Shaping a nanobody for a helical patch of a nucleotidyltransferase

A surface that mixes charged and oily groups is awkward to bind: a partner must cover the nonpolar parts without stranding the charges away from water. This site on a Sphingomonadaceae nucleotidyltransferase is such a surface, with glutamates and arginines set among hydrophobic residues on two helical stretches and a short loop.

Target sequence: MTQAAPARWRQRLAHYDKAVALLEEAFALGGTRPLSELEKAGLVQRFEIAWELGWKLMADYLLAEGSPPETVTSASVIRSAFAAGIIADGDAWMAASKLRHQLSHTHDVTVRDAELAAIEATHLRTLEAFRDAMIERGG

Starting nanobody: EVQLVESGGGLVQPGGSLTLSCAASGFTISDYHMAWYRQAPGKKRELVAFISLRGKAYYMDSVKGRFTISRDNAKNSVYLQMNSLRAEDTAVYYCAAGPPMEPPDSWGQGTLVTVSS

Structure prediction before any mutation:
């Protein structure tokens, strides 16, 4: 039997898994000591990357299953992924998207820090649950 | 009153095992990072193991593969399983708790672990 090359979405999943792990590491570091402003900026960027890879993984999977989204925007893809049963909670993904957008415009350090704490407390589980579900599908 | 109470320390021979327990009262650990630190005589307190509020564990290099941190949110407790103990593991071990994105703000009184022949 010949071994086929990994599907596009499986390659994206490997990148997404790594991106989520890097985000988890950054939050763990913040639990052991105060993060510098540079490190907090890195944390914001790690969240942005994980979020972006997440919805693009949804798009890659939908394409592979013969159900490509009509438009390739984060909102459209997330709605299609929810309708297809790929993600359990579309509202959670849209809330994460809204927080990502707010972070890119946040100038107040106190507000930014509260947003980062909210990612760890709430939104990280949304990213983790999708990772786990897609790993199971690849399995 | 917020308290962290460690137990399970004692004298053990090299190569032996111990399980440390940390029982929390006055707050619920489910929303907190939990950690074990240790301090040997004449040395600075150092992080040994950390477990996030999401259950992700991290270890200092010298204890990887030998120590396992775990949390049981239903029992409001954190554990440190220590295997293959060495003389350099001798220290007072402290349980610590911290909120999201912050270092520990709550500490236990410590439990002594002595690894000696």

All structures and outcomes here are computed, so better and worse refer to predicted interfaces, never to measured affinities. Numbering runs sequentially along each chain and follows no antibody scheme. Every mutation lies in one of the binder's recognition loops, CDR1 to CDR3. Each trial modifies, and is compared with, the best design so far, called the working design.

Problem 1. K56->E reverses a charge in CDR2. The starting design has no reliable pose on the target, so the lysine's partners are unknown. What consequence does the mutation have for predicted binding?

Solution. Predicted binding becomes weaker, and the pose stays uncertain. An added acid may be unwelcome near a glutamate-rich site.

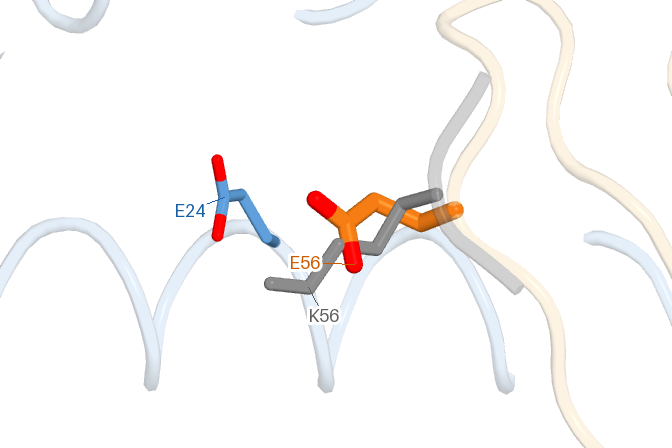
K56->E is shown near target E24, with the old side chain gray, the new one orange and target residues blue. The close-ups each come from a single predicted structure, whose polar contacts are dashed; some don't hold up in repeat predictions, and the text doesn't count them.

Problem 2. Y58->A removes a CDR2 aromatic ring whose contacts are undetermined. Verdict on this mutation?

Solution. Detrimental, by prediction. No dependable pose emerges, but alanine plausibly offers too little surface and lacks tyrosine's hydrogen-bonding hydroxyl.

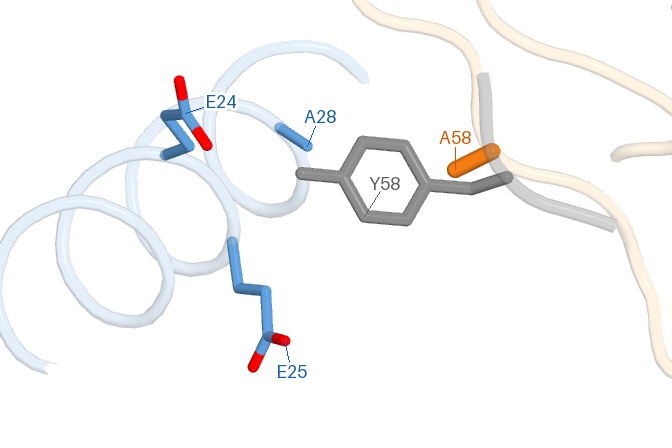
Y58->A is shown with target E24, E25 and A28.

Problem 3. P103->A replaces a CDR3 proline with no assigned partners. Would dropping this variant mean missing a better binder?

Solution. No, predicted binding declines. The placement remains unclear, though losing proline's rigid ring may loosen the loop.

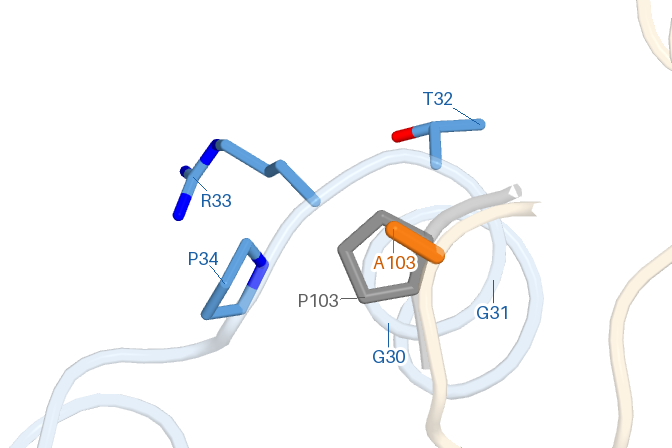
P103->A is shown beside target residues G30 to P34.

Problem 4. L53->W and R54->H put aromatic rings at adjacent CDR2 positions whose contacts are unknown. What do they do to the strength of the complex?

Solution. They are predicted to weaken it, and the pose is still unresolved. Bulk may be the difficulty, but the two effects cannot be separated.

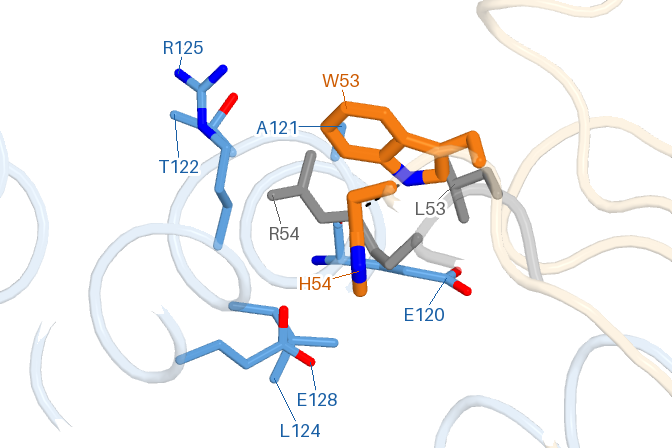
L53->W and R54->H are shown with target E120, A121, L124, R125 and E128.

Problem 5. M101->T puts a short polar side chain in place of a CDR3 methionine with no established contacts. How does the variant compare with the working design in predicted affinity?

Solution. It falls short, again without a trustworthy pose. Methionine's long, flexible, nonpolar chain may matter here.

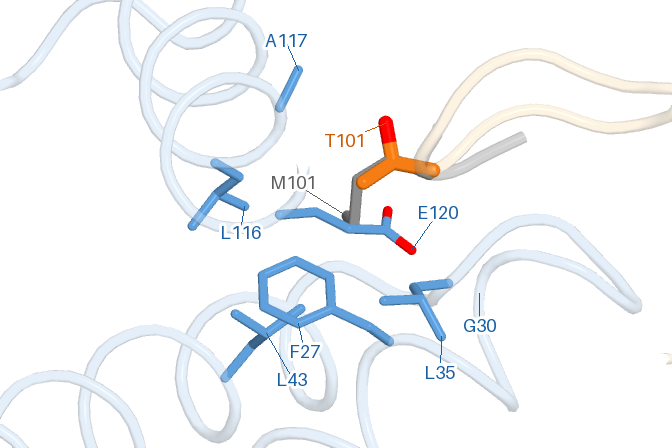
M101->T is shown among target F27, L35, L43, L116, A117 and E120.

Problem 6. R54->Y in CDR2 comes with P100->A in CDR3, and neither original residue has known partners. What follows for binding?

Solution. Binding is predicted to weaken. With the binder's position unsettled, no contacts explain the result, and either mutation could be responsible.

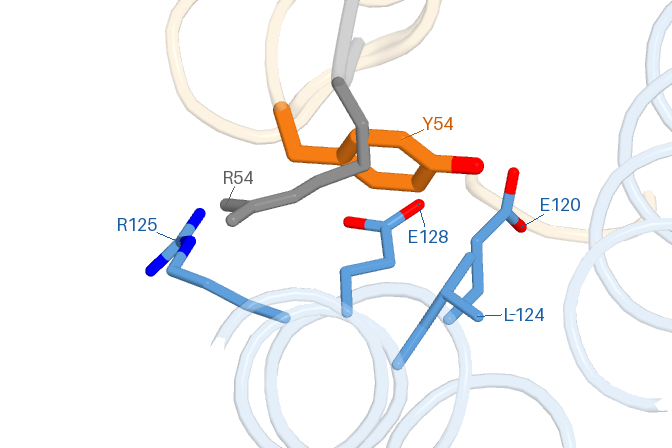
R54->Y is shown with target E120, L124, R125 and E128.

Problem 7. P103->K trades the CDR3 proline, its contacts still undefined, for a flexible, positively charged residue. Verdict?

Solution. The prediction is unfavorable, with no firm pose. Since alanine also loses ground, the shared cause may be the loss of proline's shape.

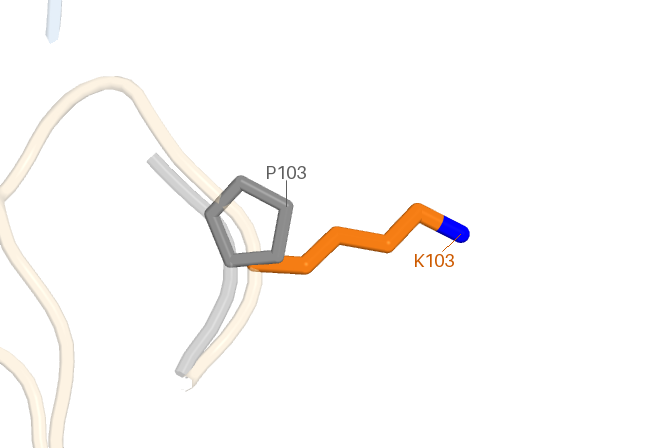
P103->K is shown with the old binder laid onto the new pose and no target residue close enough to draw.

Problem 8. M101->L keeps this CDR3 position hydrophobic, with the methionine's partners as yet unknown. Would setting it aside mean overlooking a better binder?

Solution. No, modelled binding declines and the pose remains doubtful. Hydrophobicity alone appears insufficient.

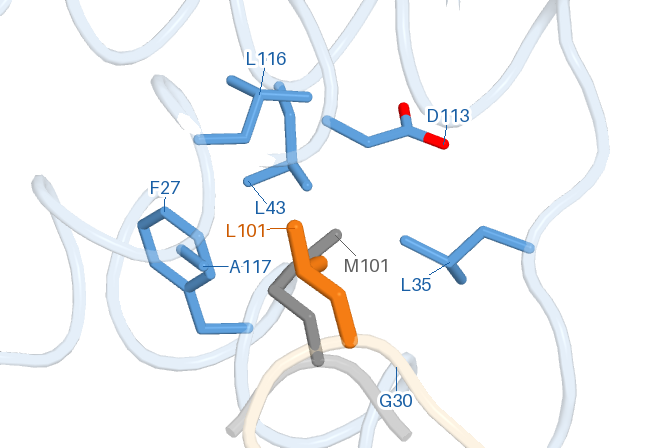
M101->L is shown among target F27, L35, L43, L116 and A117.

Problem 9. M101->V exchanges the same unplaced methionine for a compact hydrophobic residue. What does this do to the strength of the complex?

Solution. It weakens the predicted complex, whose arrangement stays uncertain. Threonine, leucine and valine are all branched and shorter than methionine, suggesting a need for reach or flexibility.

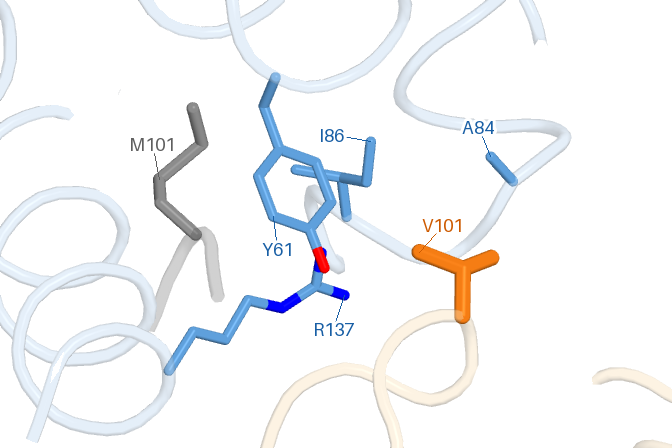
M101->V is shown near target Y61, A84, I86 and R137, with the old binder laid onto the new pose.

Problem 10. K56->Y in CDR2 and P103->S in CDR3 replace residues whose contacts cannot be assigned. How does this variant's predicted affinity compare with the working design's?

Solution. It is lower, and no reliable pose appears. That fits the other replacements of P103, although losing the lysine could also contribute.

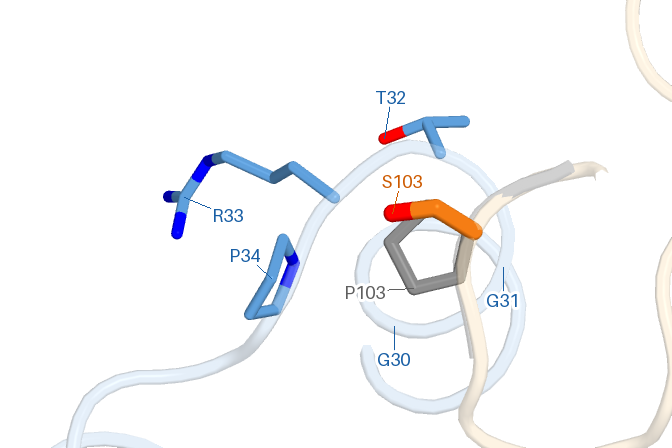
P103->S is shown beside target residues G30 to P34.

Problem 11. R54->T swaps a long, positive CDR2 side chain with unknown partners for a small polar one. What consequence does this have for binding?

Solution. Predicted binding becomes far stronger, and the mutation enters the working design. The binder now has a well-defined pose, with T54 resting against target R125 and E128 and hydrogen bonding to E128. Arginine may have crowded this spot or repelled target R125. A preference for small size also fits the histidine and tyrosine trials, though each carried a second mutation.

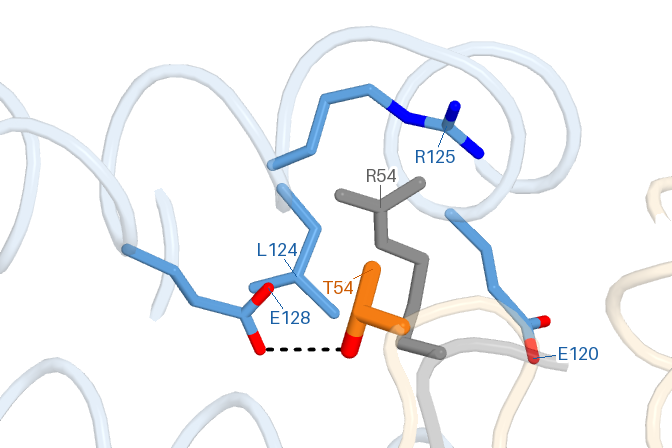
R54->T is shown with target E120, L124, R125 and E128.

Problem 12. P100->R and M101->W enlarge two CDR3 residues. P100 lies against target A117 and E120. M101 nestles among target F27, L43, L116 and A117 and makes a backbone hydrogen bond to E120. Verdict on the pair?

Solution. Strongly detrimental in the prediction, and the defined pose is lost. Tryptophan may overfill a hydrophobic hollow suited to slender methionine, or arginine may disrupt the loop's shape. Neither is tested alone.

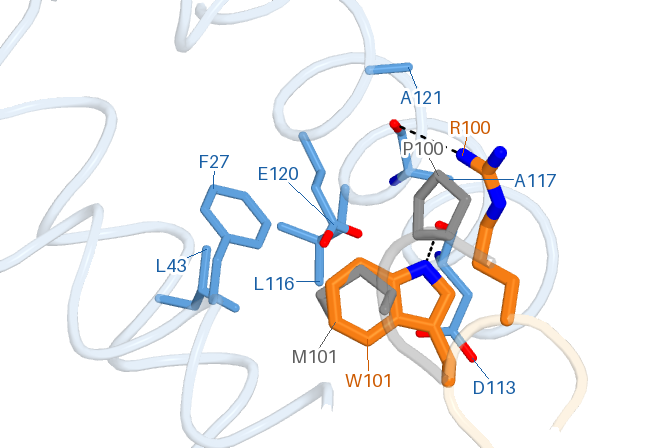
P100->R and M101->W are shown with target F27, L43, L116, A117 and E120.

Problem 13. S52->L puts a larger, nonpolar residue in place of a CDR2 serine that has no consistent contact with the target. Would dropping it mean missing a better binder?

Solution. Yes, it is predicted to bind better and joins the working design. L52 meets target E24 and F27, probably filling space that serine left empty. Elsewhere, binder T54 gains contact with target L124, binder M101 reaches target L35, and binder Y58 hydrogen bonds to the backbone of target E25. Binder K56 also no longer sits near the like charge of target R131, so the whole interface may be better seated.

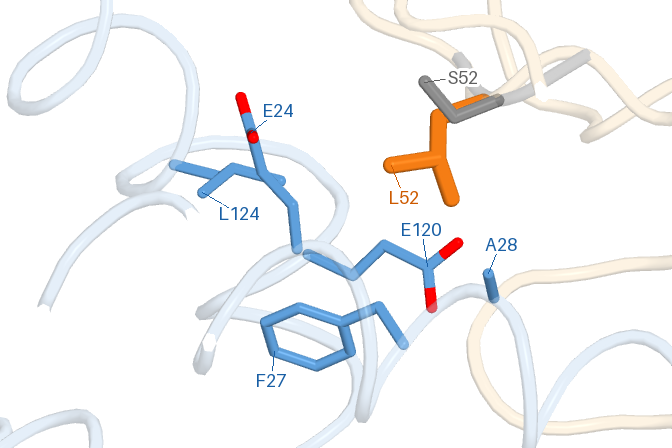
S52->L is shown with target E24, F27, A28, E120 and L124.

Problem 14. L53->I reshapes a CDR2 residue lying against target E120 and A121, while E102->S removes a CDR3 acid that grazes target G30 and G31. What do they do to the strength of the complex?

Solution. They strengthen the predicted complex, and both are carried forward. I53 only brushes target E120, A121 and R125, and S102 keeps the faint contact with the glycines. These contacts do not explain the gain. Shedding negative charge near an acidic surface may help, but neither mutation can be credited alone.

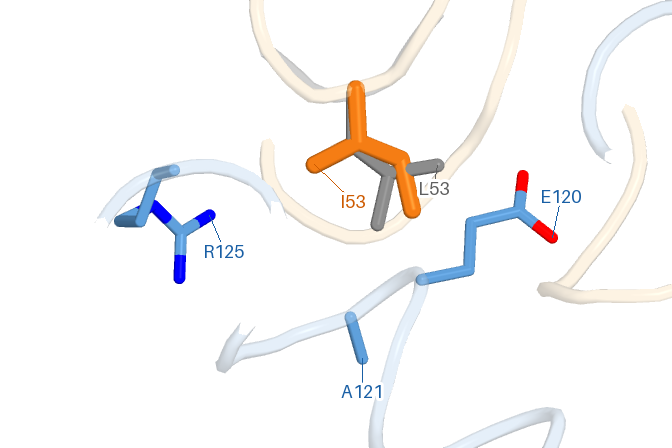
L53->I is shown with target E120, A121 and R125.

Problem 15. F50->L shrinks a CDR2 residue covering target A28, G31 and T32. S102->K adds a charge where CDR3 skims target G30 and G31. How does the variant compare in predicted affinity?

Solution. It closely matches the working design, which stays unchanged. L50 retains target A28 and G31 but loses T32, and K102 remains at the margin. Both positions seem tolerant, unless opposing effects cancel.

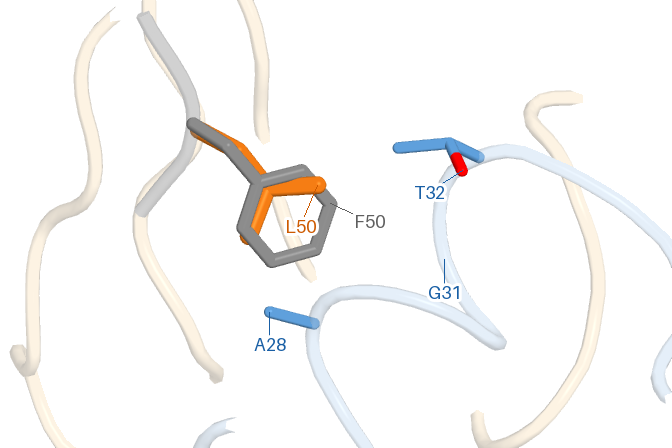
F50->L is shown with target A28, G31 and T32.

Problem 16. H33->L replaces a CDR1 histidine that sits against target G31 with a branched hydrocarbon. What is the consequence for binding?

Solution. Predicted binding becomes far weaker, and the binder can no longer be placed reliably. Glycine leaves the target's backbone exposed, which may suit a flat, polar ring better than leucine, although this contact alone hardly explains so large a loss.

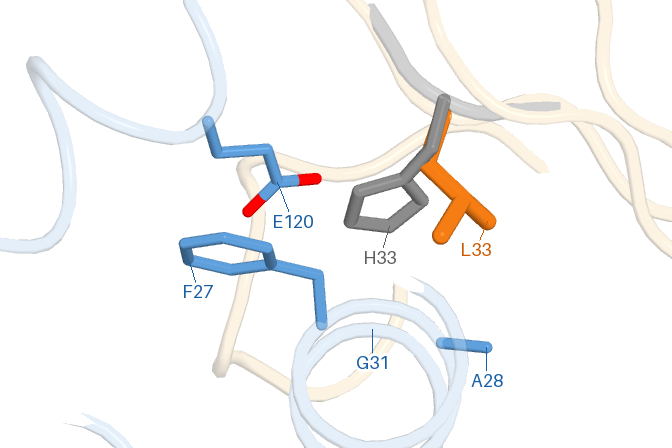
H33->L is shown near target F27, A28, G31 and E120, with the variant laid onto the earlier design's pose.

The best design overall comes from trial 14 and carries S52->L, L53->I, R54->T and E102->S. It ranks far above the start, and its interface is predicted with confidence.

Final sequence: EVQLVESGGGLVQPGGSLTLSCAASGFTISDYHMAWYRQAPGKKRELVAFILITGKAYYMDSVKGRFTISRDNAKNSVYLQMNSLRAEDTAVYYCAAGPPMSPPDSWGQGTLVTVSS

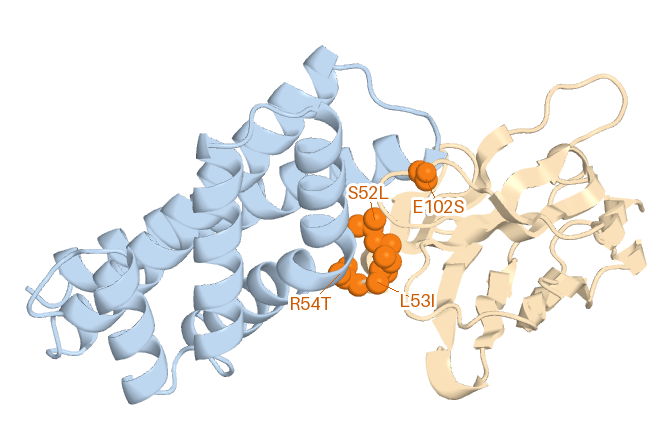
The final complex is shown with the target pale blue, the binder pale orange and the side chains that differ from the start as orange spheres.

The predictions favor an interface carried by CDR2 and CDR3, supported by histidine at binder position 33. In CDR2 they favor a small hydrogen-bonding residue at 54, facing target L124, R125 and E128, and a nonpolar leucine at 52, against target E24 and F27. Binder K56 lies against target E24, while binder Y58 covers target A28 and hydrogen bonds to the backbone of E24 and E25. Position 50 appears to accept phenylalanine or leucine.

In CDR3 they favor unbranched methionine at 101, reaching among target F27, L35, L43, L116 and A117. Prolines frame it, with binder P100 on target A117 and E120 and binder P103 on target T32 to P34. The predictions argue against an acid at 56, alanine at 58, leucine at 33, shorter branched residues at 101, replacement of P103 and arginine at 54. Less certainly, because the evidence comes from paired mutations, they also disfavor aromatic bulk at 53, 54 and 101 and the loss of P100.